# A minibinder against a Bacillaceae OB-fold protein

A glutamate lies on a strand in this binding site, an acidic side chain among largely aromatic and aliphatic neighbours. It belongs to the target, a Zn-ribbon domain-containing OB-fold protein from Bacillaceae.

Target sequence: MSNKTKNMHKDIVTDYYWEHCKKEKLIIQYCNDCKRYQYPPNLLCRHCLSKEITWKESDGSGEIYSYSVVHRPPSAFFKPFVPYVVSLVKLEEGVMMESWIINGLDKESSLQIGTRVKLAFKDFESYKLPVFEITDSAGWE

Starting minibinder, 87 residues: DELFYFFKAARELFSYLDSPKLRALAIKAIAFEQSGAKSPSDVEFKSKDYPDDNDDDDGGGGGYDEDEFNMILSLLREKLKKFMAKQ

This is the structural model for those sequences.
């Protein structure tokens, strides 16, 4: 395959992911040969180079692995969203993805490494962004 | 949209950064770039791979490799330039 063909296939994989976000579905790849999930999407398994990759919908459950707080807007577009929490979220499936913790400052006392989070989607005019929320509900209820 | 460009750049970084340690530093680099802070130490950062119980005034988690951070920041800026050049 040429590099042009590989790049076109990579673009299709990326578009497929974002199209599912518009339907409020977070899909992640699973390698049927090595039995591991992977993120970001690719044409091959990053672990064993297999082509036996399928898409599976994530439950959207995970925990905060790392975070930073952004206080100043980098552009006028971000001005209404600051301050906000940028995070690396470890999903139950074992992959780690970048995300926005939309209630991170509302729940600042709960904002810590290992805090449980749940998938949500933030609606913009032309797209939906997968984001995460700190969950208040403990197992005691 | 600008938000898509930012997260698209982050996803491209993750194609090169497999380890949780490096991905956590990428989150710090993203926040640094988005915040306009003058120094990476001014960016609030907490990570499982960079524990530091004195992080309130330090501007980030302790013990990260500055050379690794600067490499990641350079990669991030490269990806952002590509997306912004299409504007």
């Amino acid at each position: 395959m040429s590099n042009k063909t590989k790049n076109m296939h990579k673009d299709i994989v990326t578009d497929y992911y974002w199209e599912h976000c518009k339907k409020e579905k977070l899909i992640i790849q699973y390698c049927n040969d090595c039995k591991r999930y992977q993120y970001p999407p690719n044409l091959l398994c990053r672990h064993c180079l297999s082509k036996e990759i399928t898409w599976k919908e994530s439950d959207g459950s995970g925990e905060i692995y790392s975070y930073s707080v952004v206080h100043r807007p980098p552009s006028a577009f971000f001005k209404p969203f600051v301050p906000y929490v940028v995070s690396l979220v470890k999903l139950e499936e074992g992959v780690m993805m970048e995300s926005w913790i939309i209630n991170g400052l509302d729940k600042e006392s709960s904002l810590q490494i290992g805090t449980r989070v749940k998938l949500a989607f933030k609606d913009f005019e032309s797209y939906k962004l997968p984001v995460f929320e700190i969950t208040d509900s403990a197992g005691w209820e | 949209d600008e938000l898509f460009y930012f997260f698209k750049a982050a996803r491209e970084l993750f194609s090169y950064l497999d380890s949780p340690k490096l991905r956590a530093l990428a989150i710090k680099a993203i926040a640094f770039e988005q915040s306009g802070a003058k120094s990476p130490s001014d960016v609030e950062f907490k990570s499982k791979d960079y524990p530091d119980d004195n992080d309130d005034d330090d501007g980030g988690g302790g013990g990260y490799d500055e050379d690794e951070f600067n490499m990641i920041l350079s990669l991030l800026r490269e990806k952002l330039k590509k997306f912004m050049a299409k504007q």

All structures and binding effects here come from computation, not measurement. Each design edits the template, the best binder so far, and replaces it only if predicted to bind better.

## The binder's first two helices

Q: Binder Leu3 rests against target Phe78, Phe124 and Leu129, while Ala31 grazes target Ser68 and Val70. Does binding get worse or better with L3V+A31F?

A: Much worse, the prediction says. No reliable bound structure emerges, so contacts cannot explain it. Phenylalanine may be too bulky at position 31, but neither edit is tested alone.

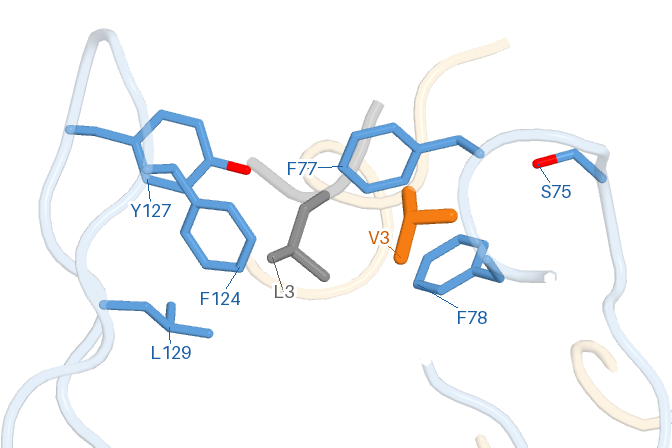
L3V laid onto the template's pose near target Phe78, Phe124 and Leu129, with the old side chain gray, the new orange and target residues blue. Only one of the repeated predictions is pictured each time, with dashes for its possible hydrogen bonds; the text goes by what most predictions agree on, which may be fewer bonds.

Q: Binder Leu3 has those same neighbours, and Ala10 touches target Glu98. Is L3E+A10G bad news for binding?

A: No, the computed news is neutral. Glu3 lies against target Phe77, and Gly10 scarcely reaches the glutamate. Position 3 seems tolerant despite its greasy surroundings.

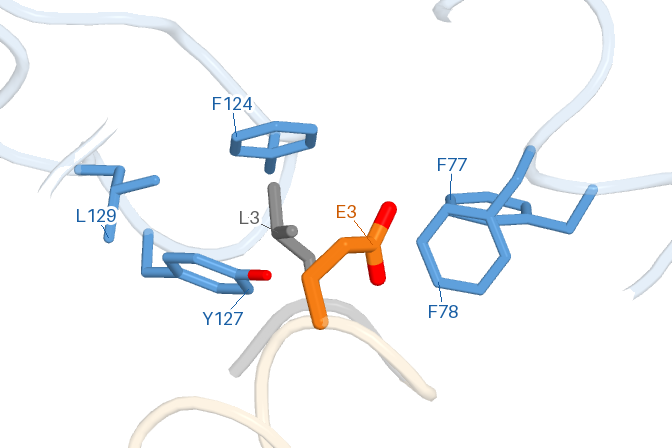
L3E among target Phe77, Phe78, Phe124 and Leu129.

Q: Binder Glu2 hydrogen-bonds to target Ser75, and Phe4 leans on target Trp18 and Tyr127. Does E2I+F4M make the binder bind better?

A: Yes, predicted binding goes up, and this becomes the template. Ile2 meets target Phe77 and Phe78, Met4 keeps the old partners, and binder Phe6 and Gln34 also reach target Phe78. Covering these rings may help, though the edits cannot be separated.

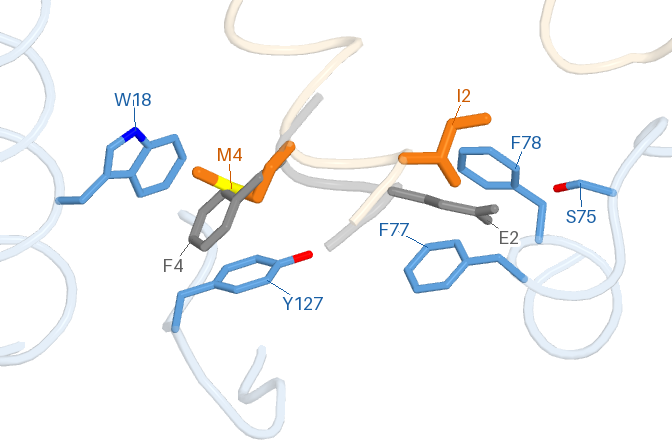
E2I+F4M with target Trp18, Ser75, Phe77, Phe78 and Tyr127.

Q: Binder Ala10 sits against target Glu98, and Phe14 against target Tyr39, Pro40, Leu88 and Met97. Will A10H+F14M let the binder engage more strongly?

A: No, about as strongly in the model. His10 only brushes target Glu98, while Met14 contacts target Pro40 and Glu98. A flexible nonpolar chain may be an adequate substitute for the ring.

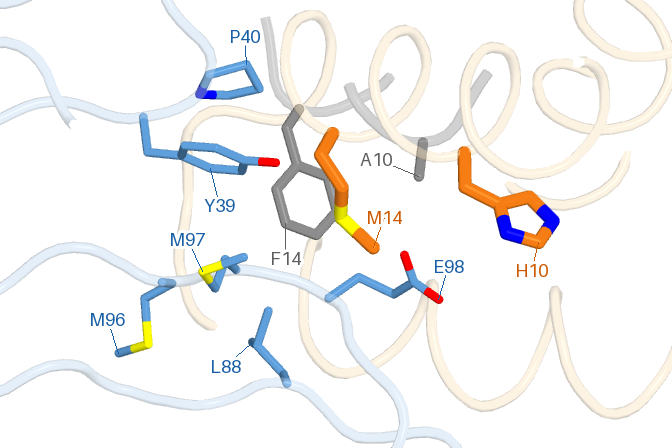
A10H+F14M with target Tyr39, Pro40, Leu88 and Glu98.

Q: Binder Ala10 still touches target Glu98, and Arg11 lies along target Tyr17, Tyr39 and Pro41. Judge A10H+R11M: does binding drop?

A: No, it is predicted to climb, and both edits join the template. His10 hydrogen-bonds to target Glu98. Met11 keeps arginine's partners and adds target Thr14, Trp18 and Pro40. This ring-rich patch probably suits an uncharged chain. The previous design also carries A10H, which points toward Met11 without isolating it.

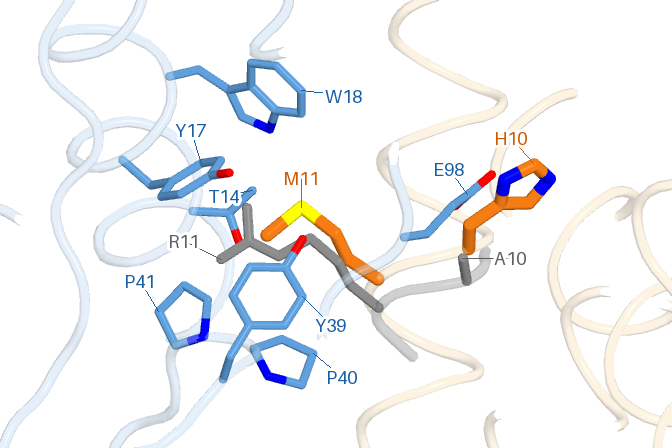
A10H+R11M with target Tyr17, Trp18, Tyr39, Pro40 and Glu98.

## The aromatic rim and the second helix

Q: Binder Phe6 contacts target Phe77 and Phe78. Binder Arg23 hydrogen-bonds to the target backbone at Tyr39 and Met96, touches Leu88 and lies near the target's like-charged Arg46. Is binding increased, decreased or unchanged by F6Y+R23Q?

A: Unchanged, as modelled. Tyr6 retains target Phe78, and Gln23 rests on target Leu88 and Met96. Relief from charge repulsion may offset the lost hydrogen bonds.

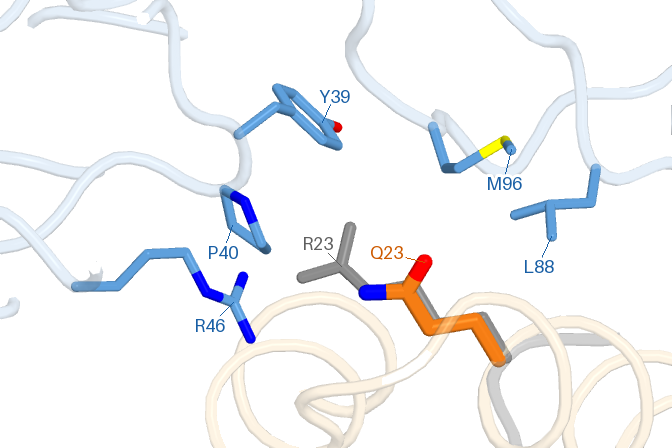
R23Q beside target Tyr39, Arg46, Leu88 and Met96.

Q: Binder Gln34 shares target Phe78 with binder Phe6 and hydrogen-bonds to target Tyr84. Is binding worse or better with F6Y+Q34L?

A: Most likely neither, by prediction. Tyr6 and Leu34 both touch target Phe78. Leucine gives up the hydrogen bond but reaches target Pro74, perhaps an even trade.

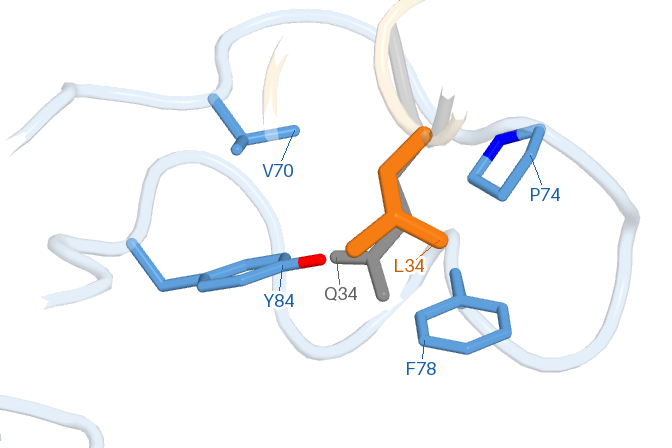
Q34L near target Pro74, Phe78 and Tyr84.

Q: Starting from those same contacts of binder Phe6 and Gln34, does F6Y+Q34E spell trouble?

A: No, the expected effect is neutral. Tyr6 behaves as before, and Glu34 preserves the contacts with target Phe78 and Tyr84, plausibly because glutamate has glutamine's shape and also accepts hydrogen bonds.

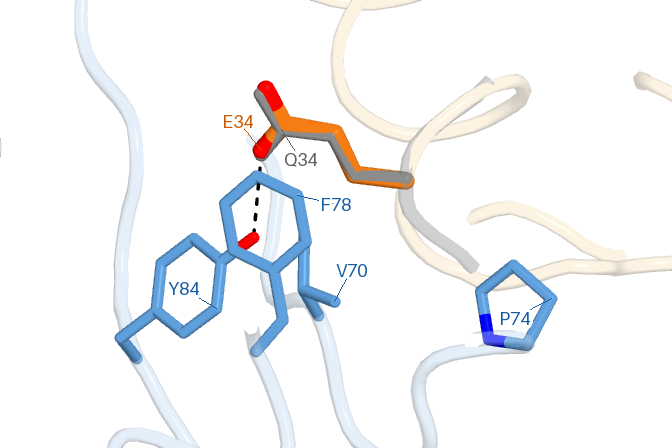
Q34E near target Pro74, Phe78 and Tyr84.

## The paired strands and the flanking patches

Q: Binder Phe45 skims target Ser66, Tyr67 and Ser68. Binder Lys46 pairs backbones with target Tyr67 and touches Ile113. Does F45H+K46Y improve binding?

A: No, computed binding stays about the same. His45 hydrogen-bonds to target Ser68 and the Tyr67 backbone, while binder Glu44 loses its bond to that serine. Tyr46 maintains the backbone pairing, which may matter more than its side chain.

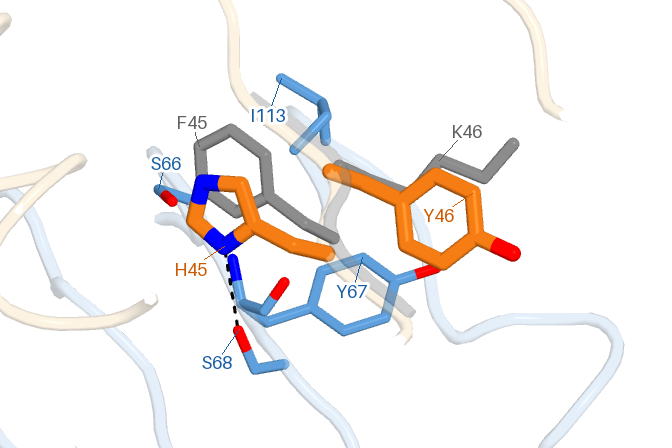
F45H+K46Y along target Ser66, Tyr67, Ser68 and Ile113.

Q: Binder Ile2 touches target Phe77, and His10 hydrogen-bonds to target Glu98. Will the binder hold on more strongly with I2E+H10G?

A: No, about as strongly, by calculation. Glu2 regains its bond to target Ser75 and touches Phe78, while Gly10 hardly meets target Glu98. Neither Ile2 nor His10 appears essential, though each arrives in an improved design.

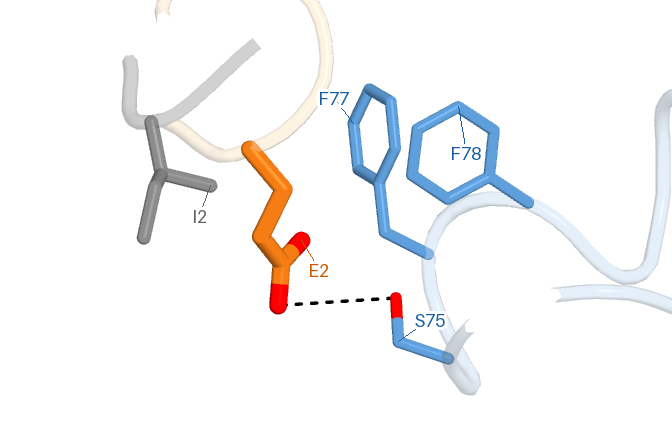
I2E beside target Ser75, Phe77 and Phe78.

Q: Binder Met4 contacts target Trp18 and Tyr127, and Ser35 grazes the target loop around Arg72. Consider M4A+S35D: does binding fall?

A: No, it holds steady in the model. Ala4 loses target Trp18, while Asp35 forms a salt bridge with target Arg72 and hydrogen-bonds to the loop's backbone. The edits may cancel, or both may matter little.

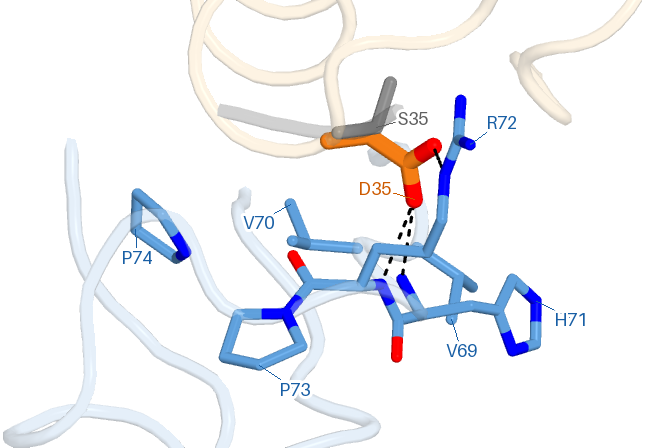
S35D at target His71, Arg72, Pro73 and Pro74.

Q: Binder Phe7 nestles among target Trp18, Glu98, Trp100 and Leu129. Binder Lys48 pairs backbones with target Tyr65 and touches Ile113. Does F7Y+K48W leave binding increased, decreased or unchanged?

A: Unchanged, as predicted. Tyr7 keeps its neighbours except target Trp100. Trp48 keeps the pairing and adds target Gly114. Most contacts survive, which probably explains the tolerance.

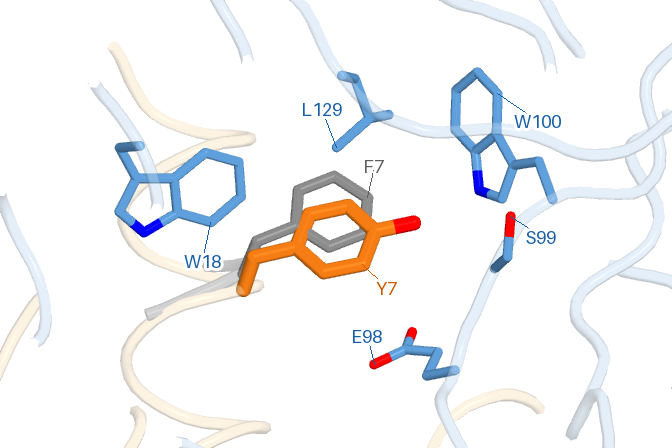
F7Y among target Trp18, Glu98, Trp100 and Leu129.

Q: Binder Leu3 now touches target Phe77, Phe78, Phe81, Trp100 and Phe124. Binder Glu44 contacts target Val69 and bonds through its backbone to target Ser68. Is L3V+E44D worse or better?

A: Neither, the model suggests. Val3 retains target Phe81, Trp100 and Phe124, and Asp44 adds backbone pairing with target Val69. Tolerance of valine here casts suspicion on A31F in the first design, although the template differs.

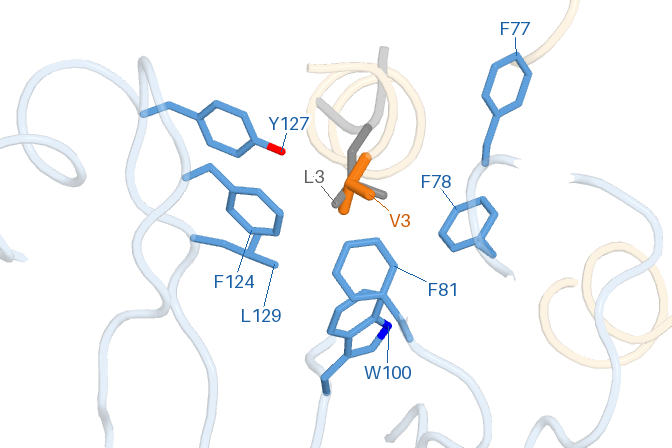
L3V among target Phe77, Phe78, Phe81, Trp100 and Phe124.

## The edges of the interface

Q: Binder Lys8 touches target Thr14 and forms a salt bridge with target Asp15, while Ser47 rests on target Ser66. Is K8N+S47A bad news?

A: No, the predicted news is neutral. Asn8 hydrogen-bonds to target Trp18, and Ala47 stays against the serine. The salt bridge seems dispensable, as does binder Lys48's pairing with target Tyr65, which also disappears.

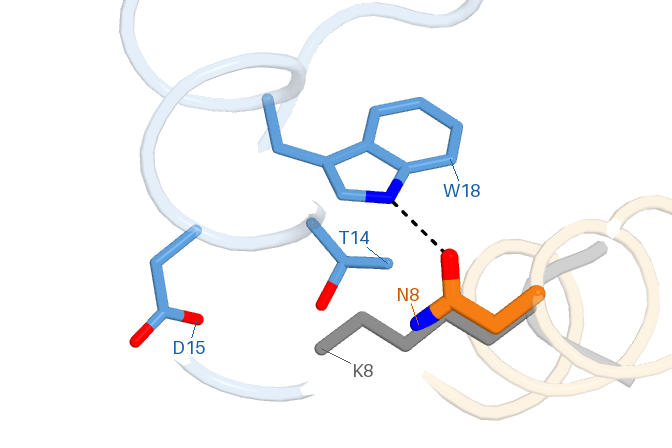
K8N near target Thr14, Asp15 and Trp18.

Q: Binder Leu17 just reaches target Arg46, and Ser47 adjoins target Ser66. Does L17E+S47I bind better?

A: No, it is predicted to bind far worse, so the template stays. Glu17 forms no salt bridge with the arginine, and Ile47 touches target Tyr65 and Ser66. Elsewhere, binder Ile2 and Leu3 lose target Phe77, suggesting a shifted fit. Either the new charge or the branched bulk could be responsible, and the contacts do not settle which.

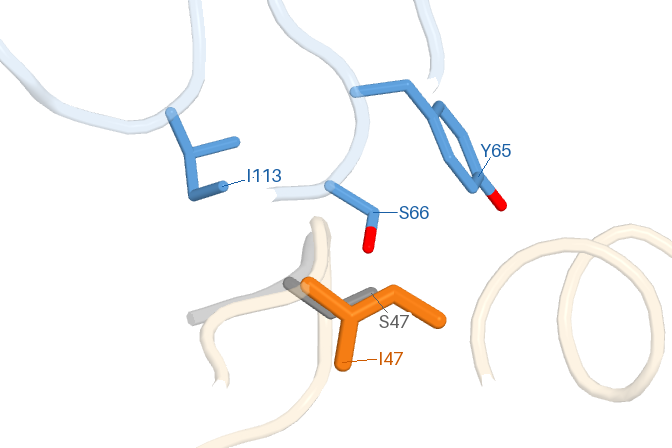
S47I beside target Tyr65, Ser66 and Ile113.

Q: Binder Asp1 hydrogen-bonds to target Ser126 and touches Tyr127, while Phe6 meets target Phe77 and Phe78. Will D1S+F6N engage the target more strongly?

A: No, about as strongly, as computed. Ser1 and Asn6 make only glancing contact with target Tyr127 and Phe78 respectively, so the original side chains probably contribute little.

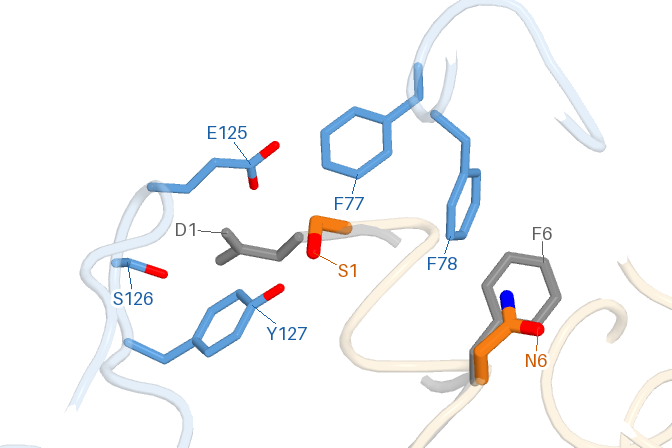
D1S+F6N with target Phe77, Phe78, Ser126 and Tyr127.

Q: Binder Pro20 sits on target Tyr65 and Met96, and Lys82 brushes target Asn7. Judge P20V+K82A: does binding drop?

A: No, modelled binding holds steady. Val20 keeps proline's partners, presumably because it is similarly compact and nonpolar. Ala82 makes no lasting contact, but there is little to lose there.

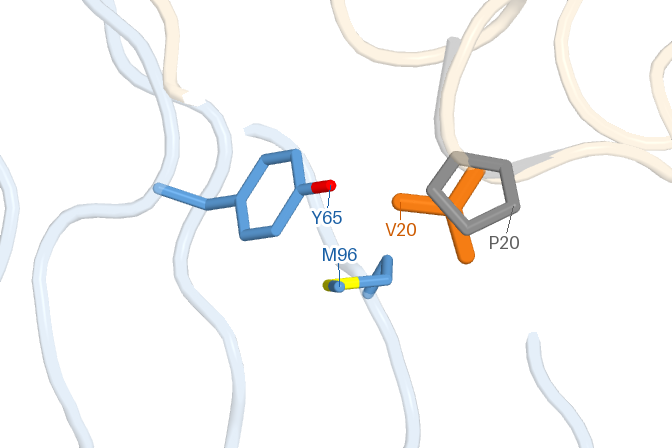
P20V against target Tyr65 and Met96.

Q: Binder Phe6 touches target Phe77 and Phe78, and Glu44 holds target Ser68 and Val69. How should F6M+E44L be classified: binding increased, decreased or unchanged?

A: Decreased, by prediction, and the template stays. Met6 keeps target Phe78, but Leu44 has no stable contact, and binder Lys46 loses its backbone pairing with target Tyr67. Since position 6 tolerates tyrosine and asparagine, loosening of the strand by Leu44 is the likelier cause.

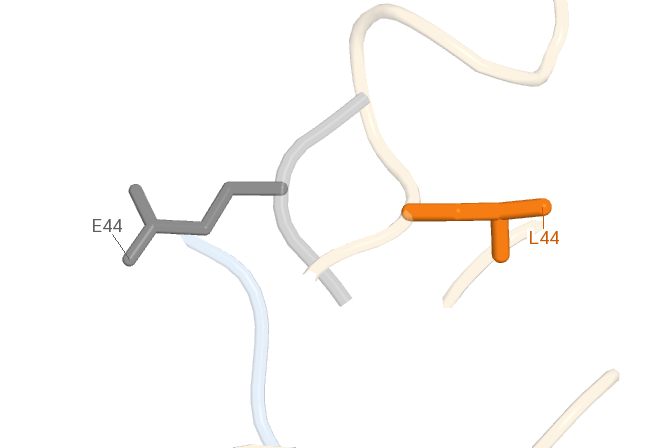
E44L with the old binder laid onto the new pose and no target residue near enough to draw.

## What the target wants

The best design carries E2I+F4M+A10H+R11M and is predicted to bind far better than the start.

Final sequence: DILMYFFKAHMELFSYLDSPKLRALAIKAIAFEQSGAKSPSDVEFKSKDYPDDNDDDDGGGGGYDEDEFNMILSLLREKLKKFMAKQ

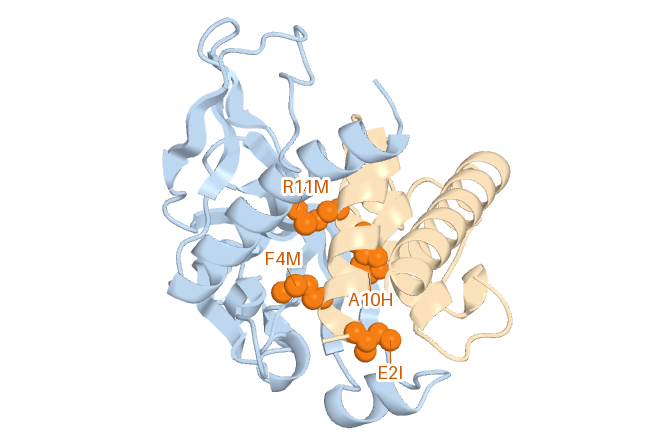
The final complex, with the target pale blue, the binder pale orange and side chains that differ from the start as orange spheres.

The predictions favor a largely nonpolar face on the binder's first helix. Met11 spans the target patch of Tyr17, Trp18 and Tyr39 to Pro41. An aromatic ring at binder position 7 meets target Trp18 and Leu129, phenylalanine or methionine at 14 covers target Pro40, and Leu3 sits among target rings, though it accepts substitutes. Binder positions 1, 2, 4, 6, 8 and 10 also tolerate change.

On the second helix, binder Ile27 lies across the target's strands but is never tested. Position 20 accepts proline or valine, and 34 takes polar or nonpolar chains. Along the binder's strand, the predictions favor keeping position 46 paired with target Tyr67 and an acidic residue at 44. Extra hydrogen bonds or salt bridges around the edges bring no clear predicted gain.

The changes to avoid are a large ring at binder position 31, leucine at 44, and glutamate at 17 combined with isoleucine at 47. Each warning is inferred from paired edits.